An arginine projected from one of the target's helices, at a site it shared with two tyrosines and further arginines. The target was a Cro/C1-type HTH DNA-binding domain-containing protein from Deinococcus, and its partner was a 64-residue minibinder. Every structure and binding effect described here was a prediction, presumably a sensible estimate, and none was measured.

Target sequence: MTTGGGKYTARVTFRELLETRGLSAYRVATEGRGTVSRNAVYALARGEVDRVDLGTLGKLADVLERLTGDRVTVGDLLTLERTP

Starting binder: NRYSPSALARLKARFFTNGVRELGLSREQGERLFDQFVEHPDDEDSDPDTLFDALVDYVKEELQ

A model of the two together, with the target as the first chain:
Amino acid sequence: MTTGGGKYTARVTFRELLETRGLSAYRVATEGRGTVSRNAVYALARGEVDRVDLGTLGKLADVLERLTGDRVTVGDLLTLERTP
Amino acid sequence: NRYSPSALARLKARFFTNGVRELGLSREQGERLFDQFVEHPDDEDSDPDTLFDALVDYVKEELQ
Repeated sequence: MTTGGGKYTARVTFRELLETRGLSAYRVATEGRGTVSRNAVYALARGEVDRVDLGTLGKLADVLERLTGDRVTVGDLLTLERTP
Repeated sequence: NRYSPSALARLKARFFTNGVRELGLSREQGERLFDQFVEHPDDEDSDPDTLFDALVDYVKEELQ
């Protein structure tokens, strides 16, 4: 048990967004062909990334807006979680 | 674009060892869906795990 404050972990929340919106990583990668790679989409869906380029976030948001008709925010794709 | 022969062989082996039974497919359904998946133009740079996950997603959507 740590003394003092908690610890923050940044986490990609792309998988949760896909589930909420009824989308698959397959459909996102297909729609995003030519702008985002299939490897990037699936890596983000797994949530096992240490970084993501700002350009990639923008391109991914464009693809998601095309598929859903809704605007996308950074909070839809990333979160900070605090553990005690 | 076309997948390399080695990438296709690895994908097919994994799909028919693990995927077909897990997804409840007959061998014939699995072969048909695999062939349909690999006929579409795609990014040949996909890593093996991503390619497998994409095939599984494709199959799930086709079975809906």

That arginine, Arg38, began with a hydrogen bond to the binder's Tyr3 and a salt bridge to its Asp42. The binder's third helix supplied most other contacts. Its Thr50, Asp53, Ala54 and Asp57 gathered around the target's Tyr42, with Thr50 and Asp53 also reaching the target's Arg46. Binder residues Phe37, Asp57 and Tyr58 rested against the target's Tyr26, while Glu61 met the target's Ser24 and Arg27. This design served as the first reference, meaning the best design so far, from which each mutant was made and against which it was judged.

## Mutant 1: position 58

Histidine in place of the binder's Tyr58 made the modelled interaction weaker. Tyrosine had lain against the target's Tyr26, and histidine kept that contact while adding a hydrogen bond. The larger ring may have offered packing that the new bond could not replace. Tyr58 was retained.

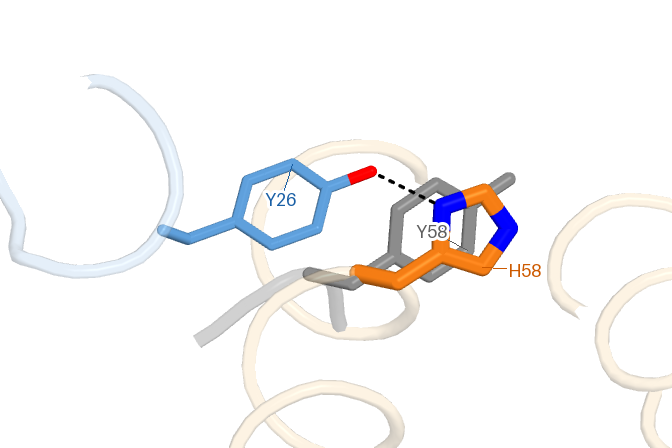
Histidine (orange) in place of the binder's Tyr58 (gray), beside the target's Tyr26 (blue). These views use one predicted model apiece and draw its polar contacts as dashes; the text follows the consensus of the predictions, so the two can differ.

## Mutant 2: positions 41, 44 and 45

With aspartate in place of both Pro41 and Glu44, and glycine in place of Asp45, the modelled interaction grew stronger. In this binder loop, Pro41 had only grazed the target's Arg33, and Glu44 had lacked a steady partner. Both new aspartates formed salt bridges with the target's Arg38, while the binder's Asp42 lost its own. Gly45 preserved a backbone hydrogen bond to the target's Asn39. Better placement of negative charge around the arginine plausibly helped, though no swap could be credited alone. All three entered the reference.

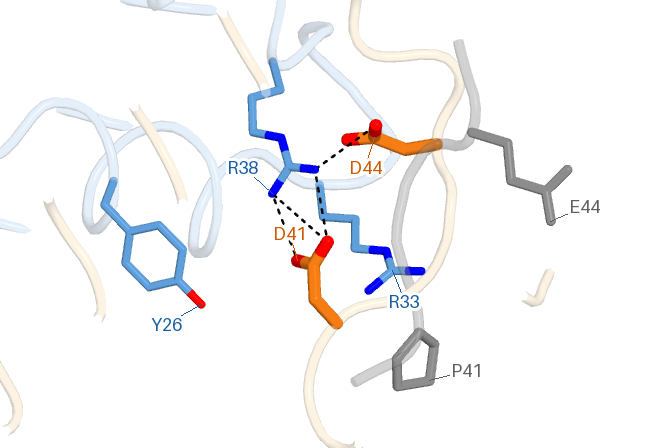
Aspartates in place of Pro41 and Glu44, with the target's Tyr26, Arg33 and Arg38.

## Mutant 3: positions 44, 53 and 54

Methionine in place of Asp44, glutamine in place of Asp53 and tryptophan in place of Ala54 left the modelled interaction much weaker. The salt bridges from the two aspartates to the target's Arg38 and Arg46 disappeared, although glutamine still hydrogen-bonded to Arg46. Tryptophan reached the target's Ala29, while the binder's Glu61 let go of the target's Ser24 and Arg27. Lost charge and added bulk were both possible causes, and the reference stood.

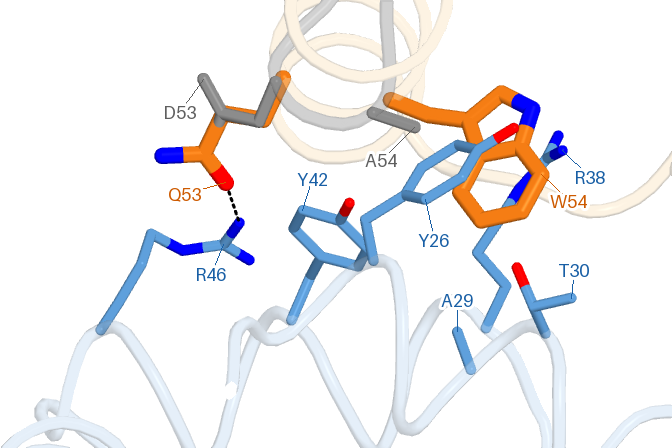
Tryptophan in place of Ala54 and glutamine in place of Asp53, near the target's Tyr26, Arg38, Tyr42 and Arg46.

## Mutant 4: positions 53 and 57

Methionine in place of Asp53, together with leucine in place of Asp57, weakened the modelled interaction greatly. The aspartates had supplied a salt bridge to the target's Arg46 and a hydrogen bond to its Tyr42, roles for which hydrophobic side chains are poorly equipped. The mutant could not be placed reliably on the target, so its contacts remained unknown. Neither swap was kept.

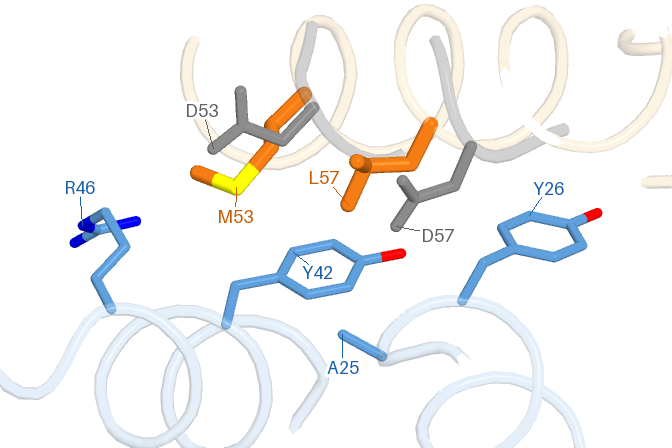
Methionine in place of Asp53 and leucine in place of Asp57, with the target's Tyr26, Tyr42 and Arg46.

## Mutant 5: position 51

Phenylalanine in place of Leu51 gave a weaker modelled interaction. Either side chain merely brushed the target's Arg38, but that arginine lost its bonds to the binder's Tyr3 and Asp44 and paired with the binder's Asp43 instead. The ring may therefore have acted indirectly, by unsettling the residues around the arginine. Leucine stayed.

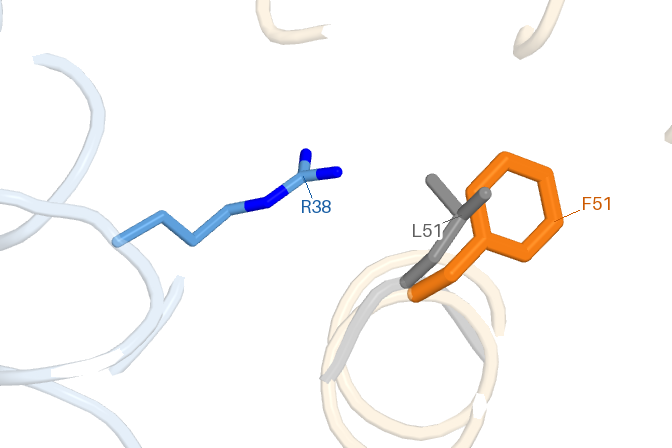
Phenylalanine in place of Leu51, near the target's Arg38.

## Mutant 6: position 40

Glutamine in place of His40 strengthened the modelled interaction. From the binder's second helix, histidine had scarcely reached the target's Tyr26. Glutamine hydrogen-bonded to it, and the binder's Phe37 settled against the same ring. A flexible amide, able to donate or accept a hydrogen bond, probably met the tyrosine more easily than a rigid imidazole did. This mutant became the reference.

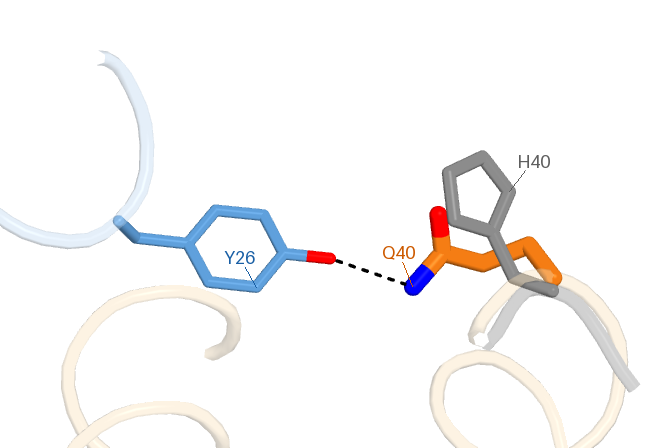
Glutamine in place of His40, beside the target's Tyr26.

## Mutant 7: positions 53 and 61

Glutamate in place of Asp53 and aspartate in place of Glu61 produced a stronger modelled interaction. Both positions on the third helix kept their charge and their partners: the target's Tyr42 and Arg46 for residue 53, and its Ser24 and Arg27 for residue 61. The contacts thus did not explain the gain, though the altered side-chain lengths may have fitted more comfortably. Both swaps were carried forward.

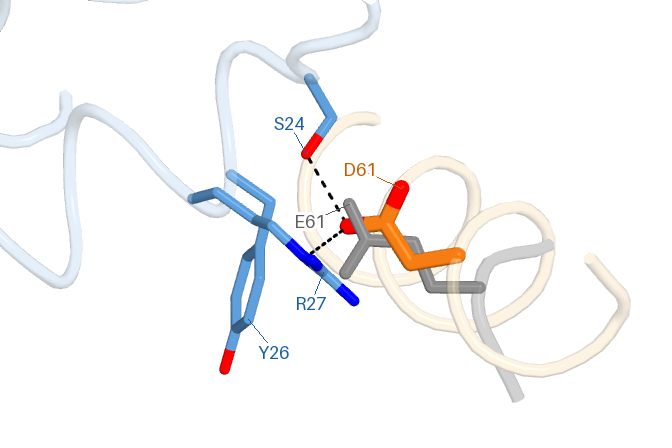
Aspartate in place of Glu61, with the target's Ser24, Tyr26 and Arg27.

## Mutant 8: positions 3, 46 and 51

When the binder carried phenylalanine in place of Tyr3, alanine in place of Ser46 and isoleucine in place of Leu51, the modelled interaction weakened. In the reference, the binder's Tyr3 and Ser46 both hydrogen-bonded to the target's Arg38. Those bonds vanished along with the hydroxyl groups, whereas residue 51 remained at the fringe of the interface. The missing hydroxyls were the likeliest cause, although no swap was tested separately. The reference was unchanged.

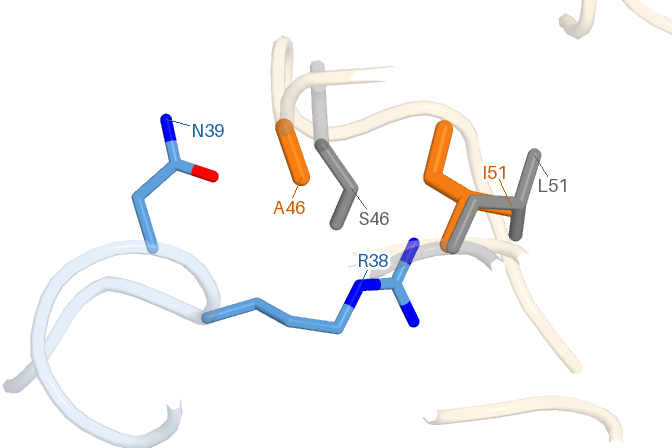
Alanine in place of Ser46 and isoleucine in place of Leu51, near the target's Arg38 and Asn39.

## Mutant 9: positions 45 and 57

Asparagine in place of Gly45 and glutamate in place of Asp57 made the modelled interaction far weaker. Locally little seemed amiss: glutamate kept the hydrogen bond to the target's Tyr42 and added one to the backbone of its Tyr26, while Asn45 made a backbone hydrogen bond with the target's Asn39. Elsewhere, however, the binder's Asp41 lost its hydrogen bond to Tyr26, and its Asp44 yielded the target's Arg38 to Asp43. Either the longer acid or the loss of glycine's flexibility might have shifted the loop. Both swaps were dropped.

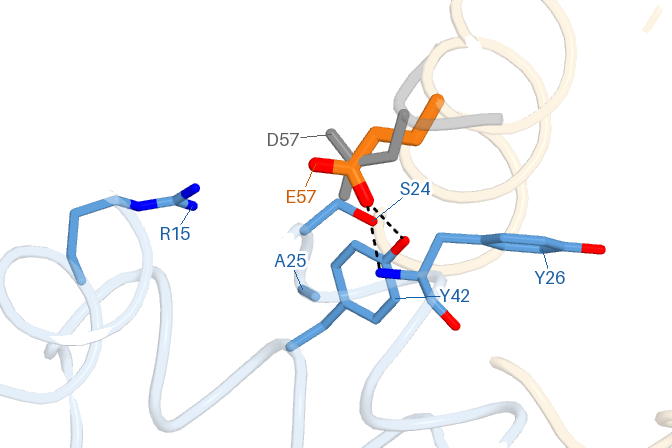
Glutamate in place of Asp57, with the target's Ser24, Ala25, Tyr26 and Tyr42.

## Mutant 10: position 57

With valine in place of Asp57, the modelled interaction became much weaker. Valine still touched the target's Tyr26 and Tyr42 but could not hydrogen-bond to the latter. The binder's Asp47 and Thr50 also lost their bonds to the target's Asn39 and Arg46, respectively. The short, polar aspartate appeared to help position the whole helix, and it was retained.

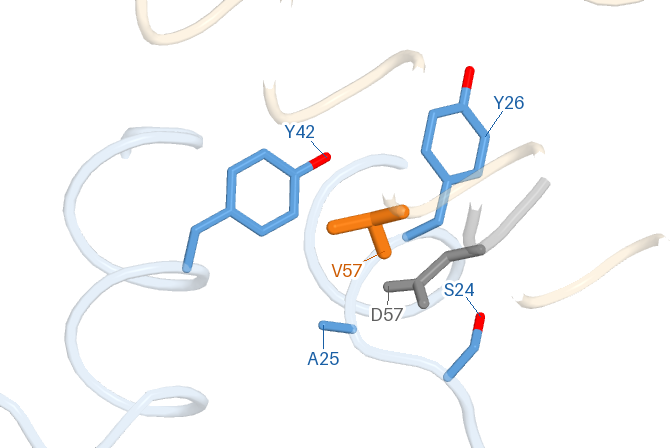
Valine in place of Asp57, among the target's Ser24, Ala25, Tyr26 and Tyr42.

## Mutant 11: positions 40, 46 and 53

Aspartate in place of Gln40, alanine in place of Ser46 and arginine in place of Glu53 sharply weakened the modelled interaction. Each swap removed a polar link to the target: in order, the hydrogen bond to Tyr26, the hydrogen bond to Arg38 and the salt bridge to Arg46. The binder's Thr50 lost its bond to Arg46 as well. These losses probably added up, perhaps aggravated by a positive charge facing a basic surface. None of the swaps was adopted.

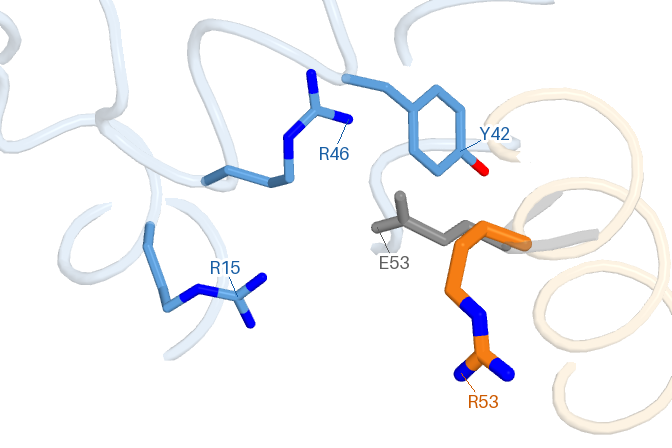
Arginine in place of Glu53, with the target's Arg15, Tyr42 and Arg46.

## Mutant 12: positions 42 and 51

Glutamate in place of the binder's Asp42 and threonine in place of its Leu51 left the modelled interaction about as strong as before. The longer acid turned a glancing contact with the target's Arg33 into a salt bridge, and threonine made no lasting contact. Meanwhile the binder's Asp44 traded its salt bridge with the target's Arg38 for a bond to that residue's backbone, and the binder's Ser46 lost its hydrogen bond there. Gains and losses may have cancelled, and the reference stayed as it was.

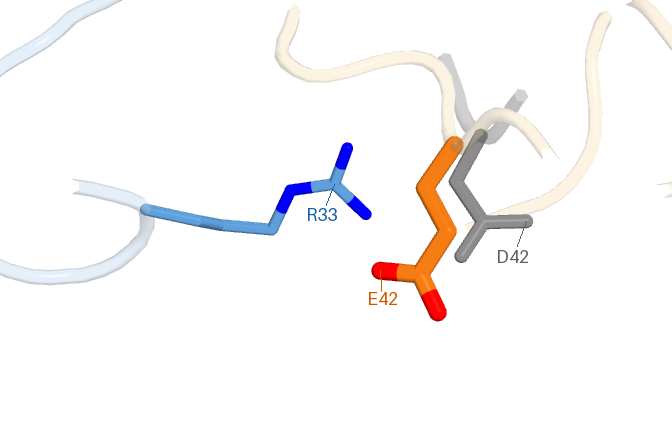
Glutamate in place of Asp42, beside the target's Arg33.

## Mutant 13: positions 47 and 54

Asparagine in place of Asp47, combined with arginine in place of Ala54, gave a far weaker modelled interaction. Residue 47 kept its backbone hydrogen bond with the target's Asn39. Alanine had nestled among the target's Tyr26, Arg38 and Tyr42, where arginine now brought a positive charge close to Arg38. The binder's Ser46 and Thr50 also lost their hydrogen bonds to the target. Repulsion and crowding seemed likely, though removing the charge at position 47 could have contributed. The mutant was set aside.

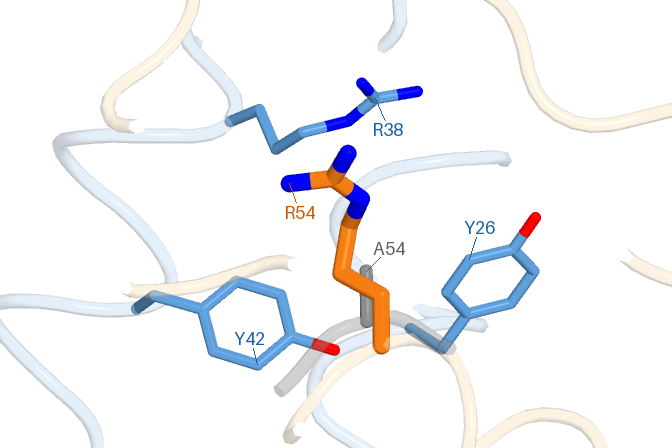
Arginine in place of Ala54, among the target's Tyr26, Arg38 and Tyr42.

## Mutant 14: position 58

Glutamine in place of Tyr58 caused a large weakening of the modelled interaction. It still touched the target's Tyr26, but the binder's Phe37, Gln40 and Asp41 all lost their contacts with that residue. Together with the milder loss from histidine, this suggested that a large aromatic ring helped organize the binder around Tyr26. The reference kept its tyrosine.

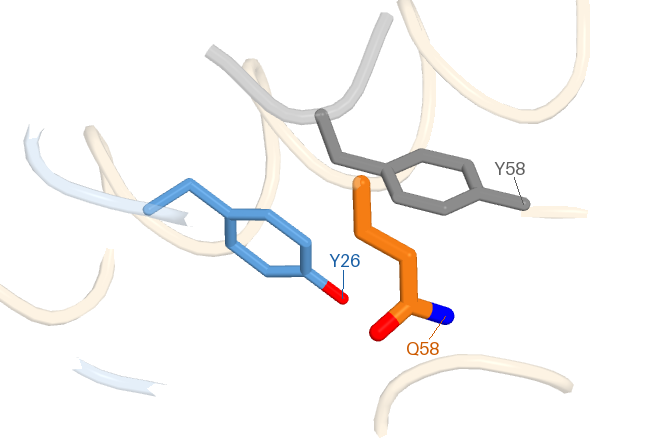
Glutamine in place of Tyr58, beside the target's Tyr26.

## Mutant 15: positions 42, 50 and 53

With phenylalanine in place of Asp42, aspartate in place of Thr50 and alanine in place of Glu53, the modelled interaction was much weaker. Phenylalanine leaned on the target's Arg33. Alanine gave up the salt bridge to the target's Arg46, and Asp50 took it over but lacked threonine's contact with the target's Arg38. The binder's Tyr3, Asp41 and Asp44 lost contacts too. Relocating the salt bridge apparently could not offset the combined disruption, and the reference stood.

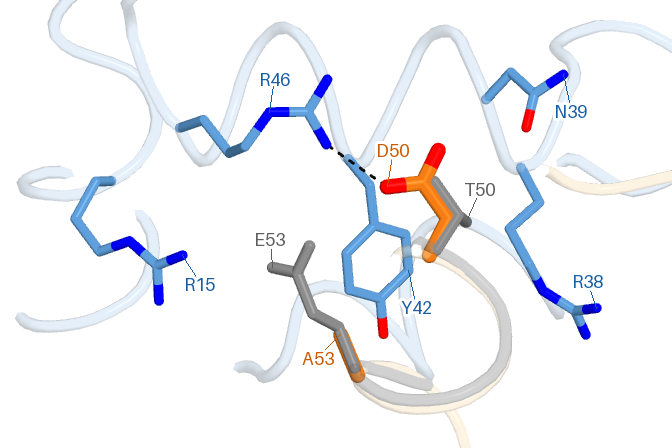
Aspartate in place of Thr50 and alanine in place of Glu53, near the target's Arg38, Tyr42 and Arg46.

## Mutant 16: position 44

Methionine in place of Asp44, this time alone, made the modelled interaction weaker. Aspartate had lain against the target's Arg38 and paired with its charge, whereas methionine found no stable partner. The binder's Asp43 moved into contact with the arginine but formed no salt bridge. The result pointed to the value of an acid at position 44, and aspartate stayed.

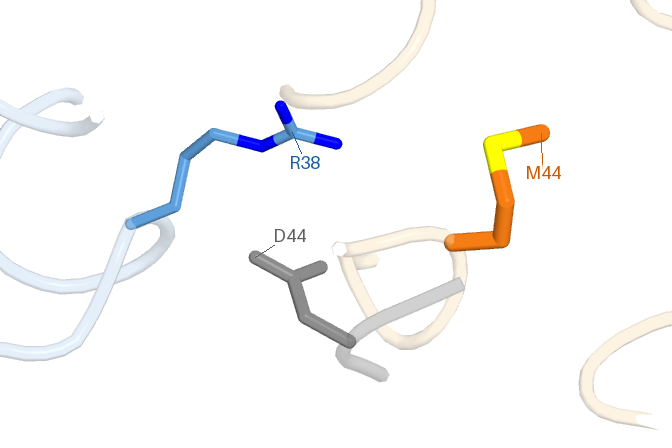
Methionine in place of Asp44 near the target's Arg38, with the old binder superimposed on the new pose.

## Mutant 17: position 54

Tryptophan in place of Ala54, as a single swap, greatly weakened the modelled interaction. The indole kept alanine's neighbours and added the target's Ala29, yet the binder's Phe37, Gln40 and Asp41 parted from the target's Tyr26. It probably acted as a wedge in a space suited to a methyl group. That reading also fitted the earlier mutants with tryptophan or arginine here, and alanine was kept.

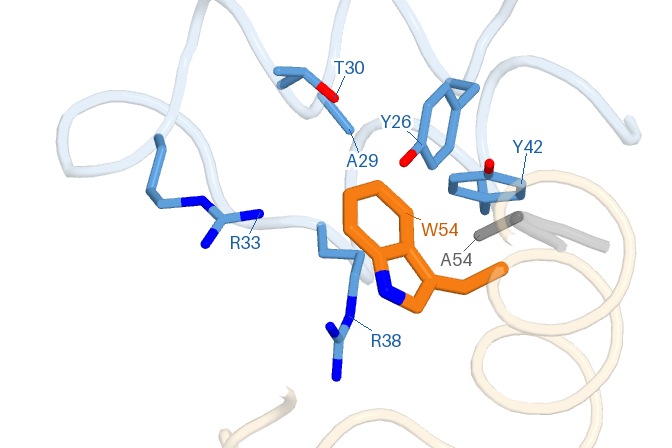
Tryptophan in place of Ala54, with the target's Tyr26, Ala29, Arg38 and Tyr42.

## Mutant 18: position 53

Lysine in place of Glu53 resulted in a weaker modelled interaction. Packing against the target's Tyr42 survived, but the salt bridge to its Arg46 gave way to a close approach of like charges. The binder's Tyr3, Asp44 and Ser46 also lost contacts with the target's Arg38. Charge reversal was the probable cause, and glutamate remained.

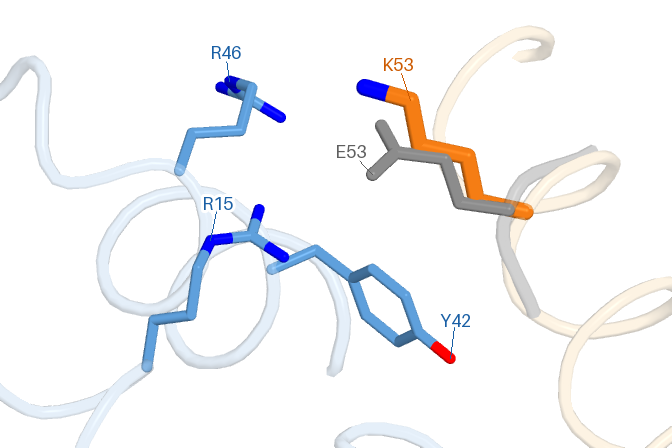
Lysine in place of Glu53, with the target's Arg15, Tyr42 and Arg46.

## The final design and the target's preferences

The best design overall was mutant 7, with a confidently predicted interface and a modelled interaction much stronger than at the start. It had acquired Gln40, Asp41, Asp44, Gly45, Glu53 and Asp61.

Final binder: NRYSPSALARLKARFFTNGVRELGLSREQGERLFDQFVEQDDDDGSDPDTLFEALVDYVKDELQ

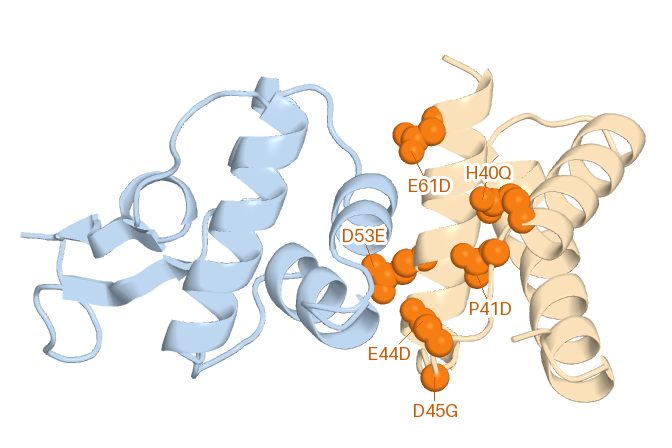
The final complex, with the target pale blue, the binder pale orange and the side chains that differ from the start as orange spheres.

The predictions favored an acidic binder shaped closely to the target's arginines and tyrosines. Around the target's Arg38, they favored the loop bearing Asp41, Asp44 and Gly45, supported by the hydroxyls of the binder's Tyr3 and Ser46. Around the target's Tyr26, they preferred glutamine at binder position 40 and a large aromatic ring at 58, with Phe37 alongside.

On the binder's third helix, the favored pattern was threonine at 50 and glutamate at 53 facing the target's Arg46, a small alanine at 54, aspartate at 57 bonded to the target's Tyr42, and aspartate at 61 beside its Ser24 and Arg27. Several of these preferences rested only on combined swaps and were correspondingly less certain.

The predictions disfavored bulk at position 54, phenylalanine at 51, hydrophobic replacements for the acids at 44 and 57, and positive charge near the target's arginines. A swap that added a local contact could still weaken the modelled interaction, particularly when it disturbed the binder residues gathered around the target's Tyr26 or Arg38.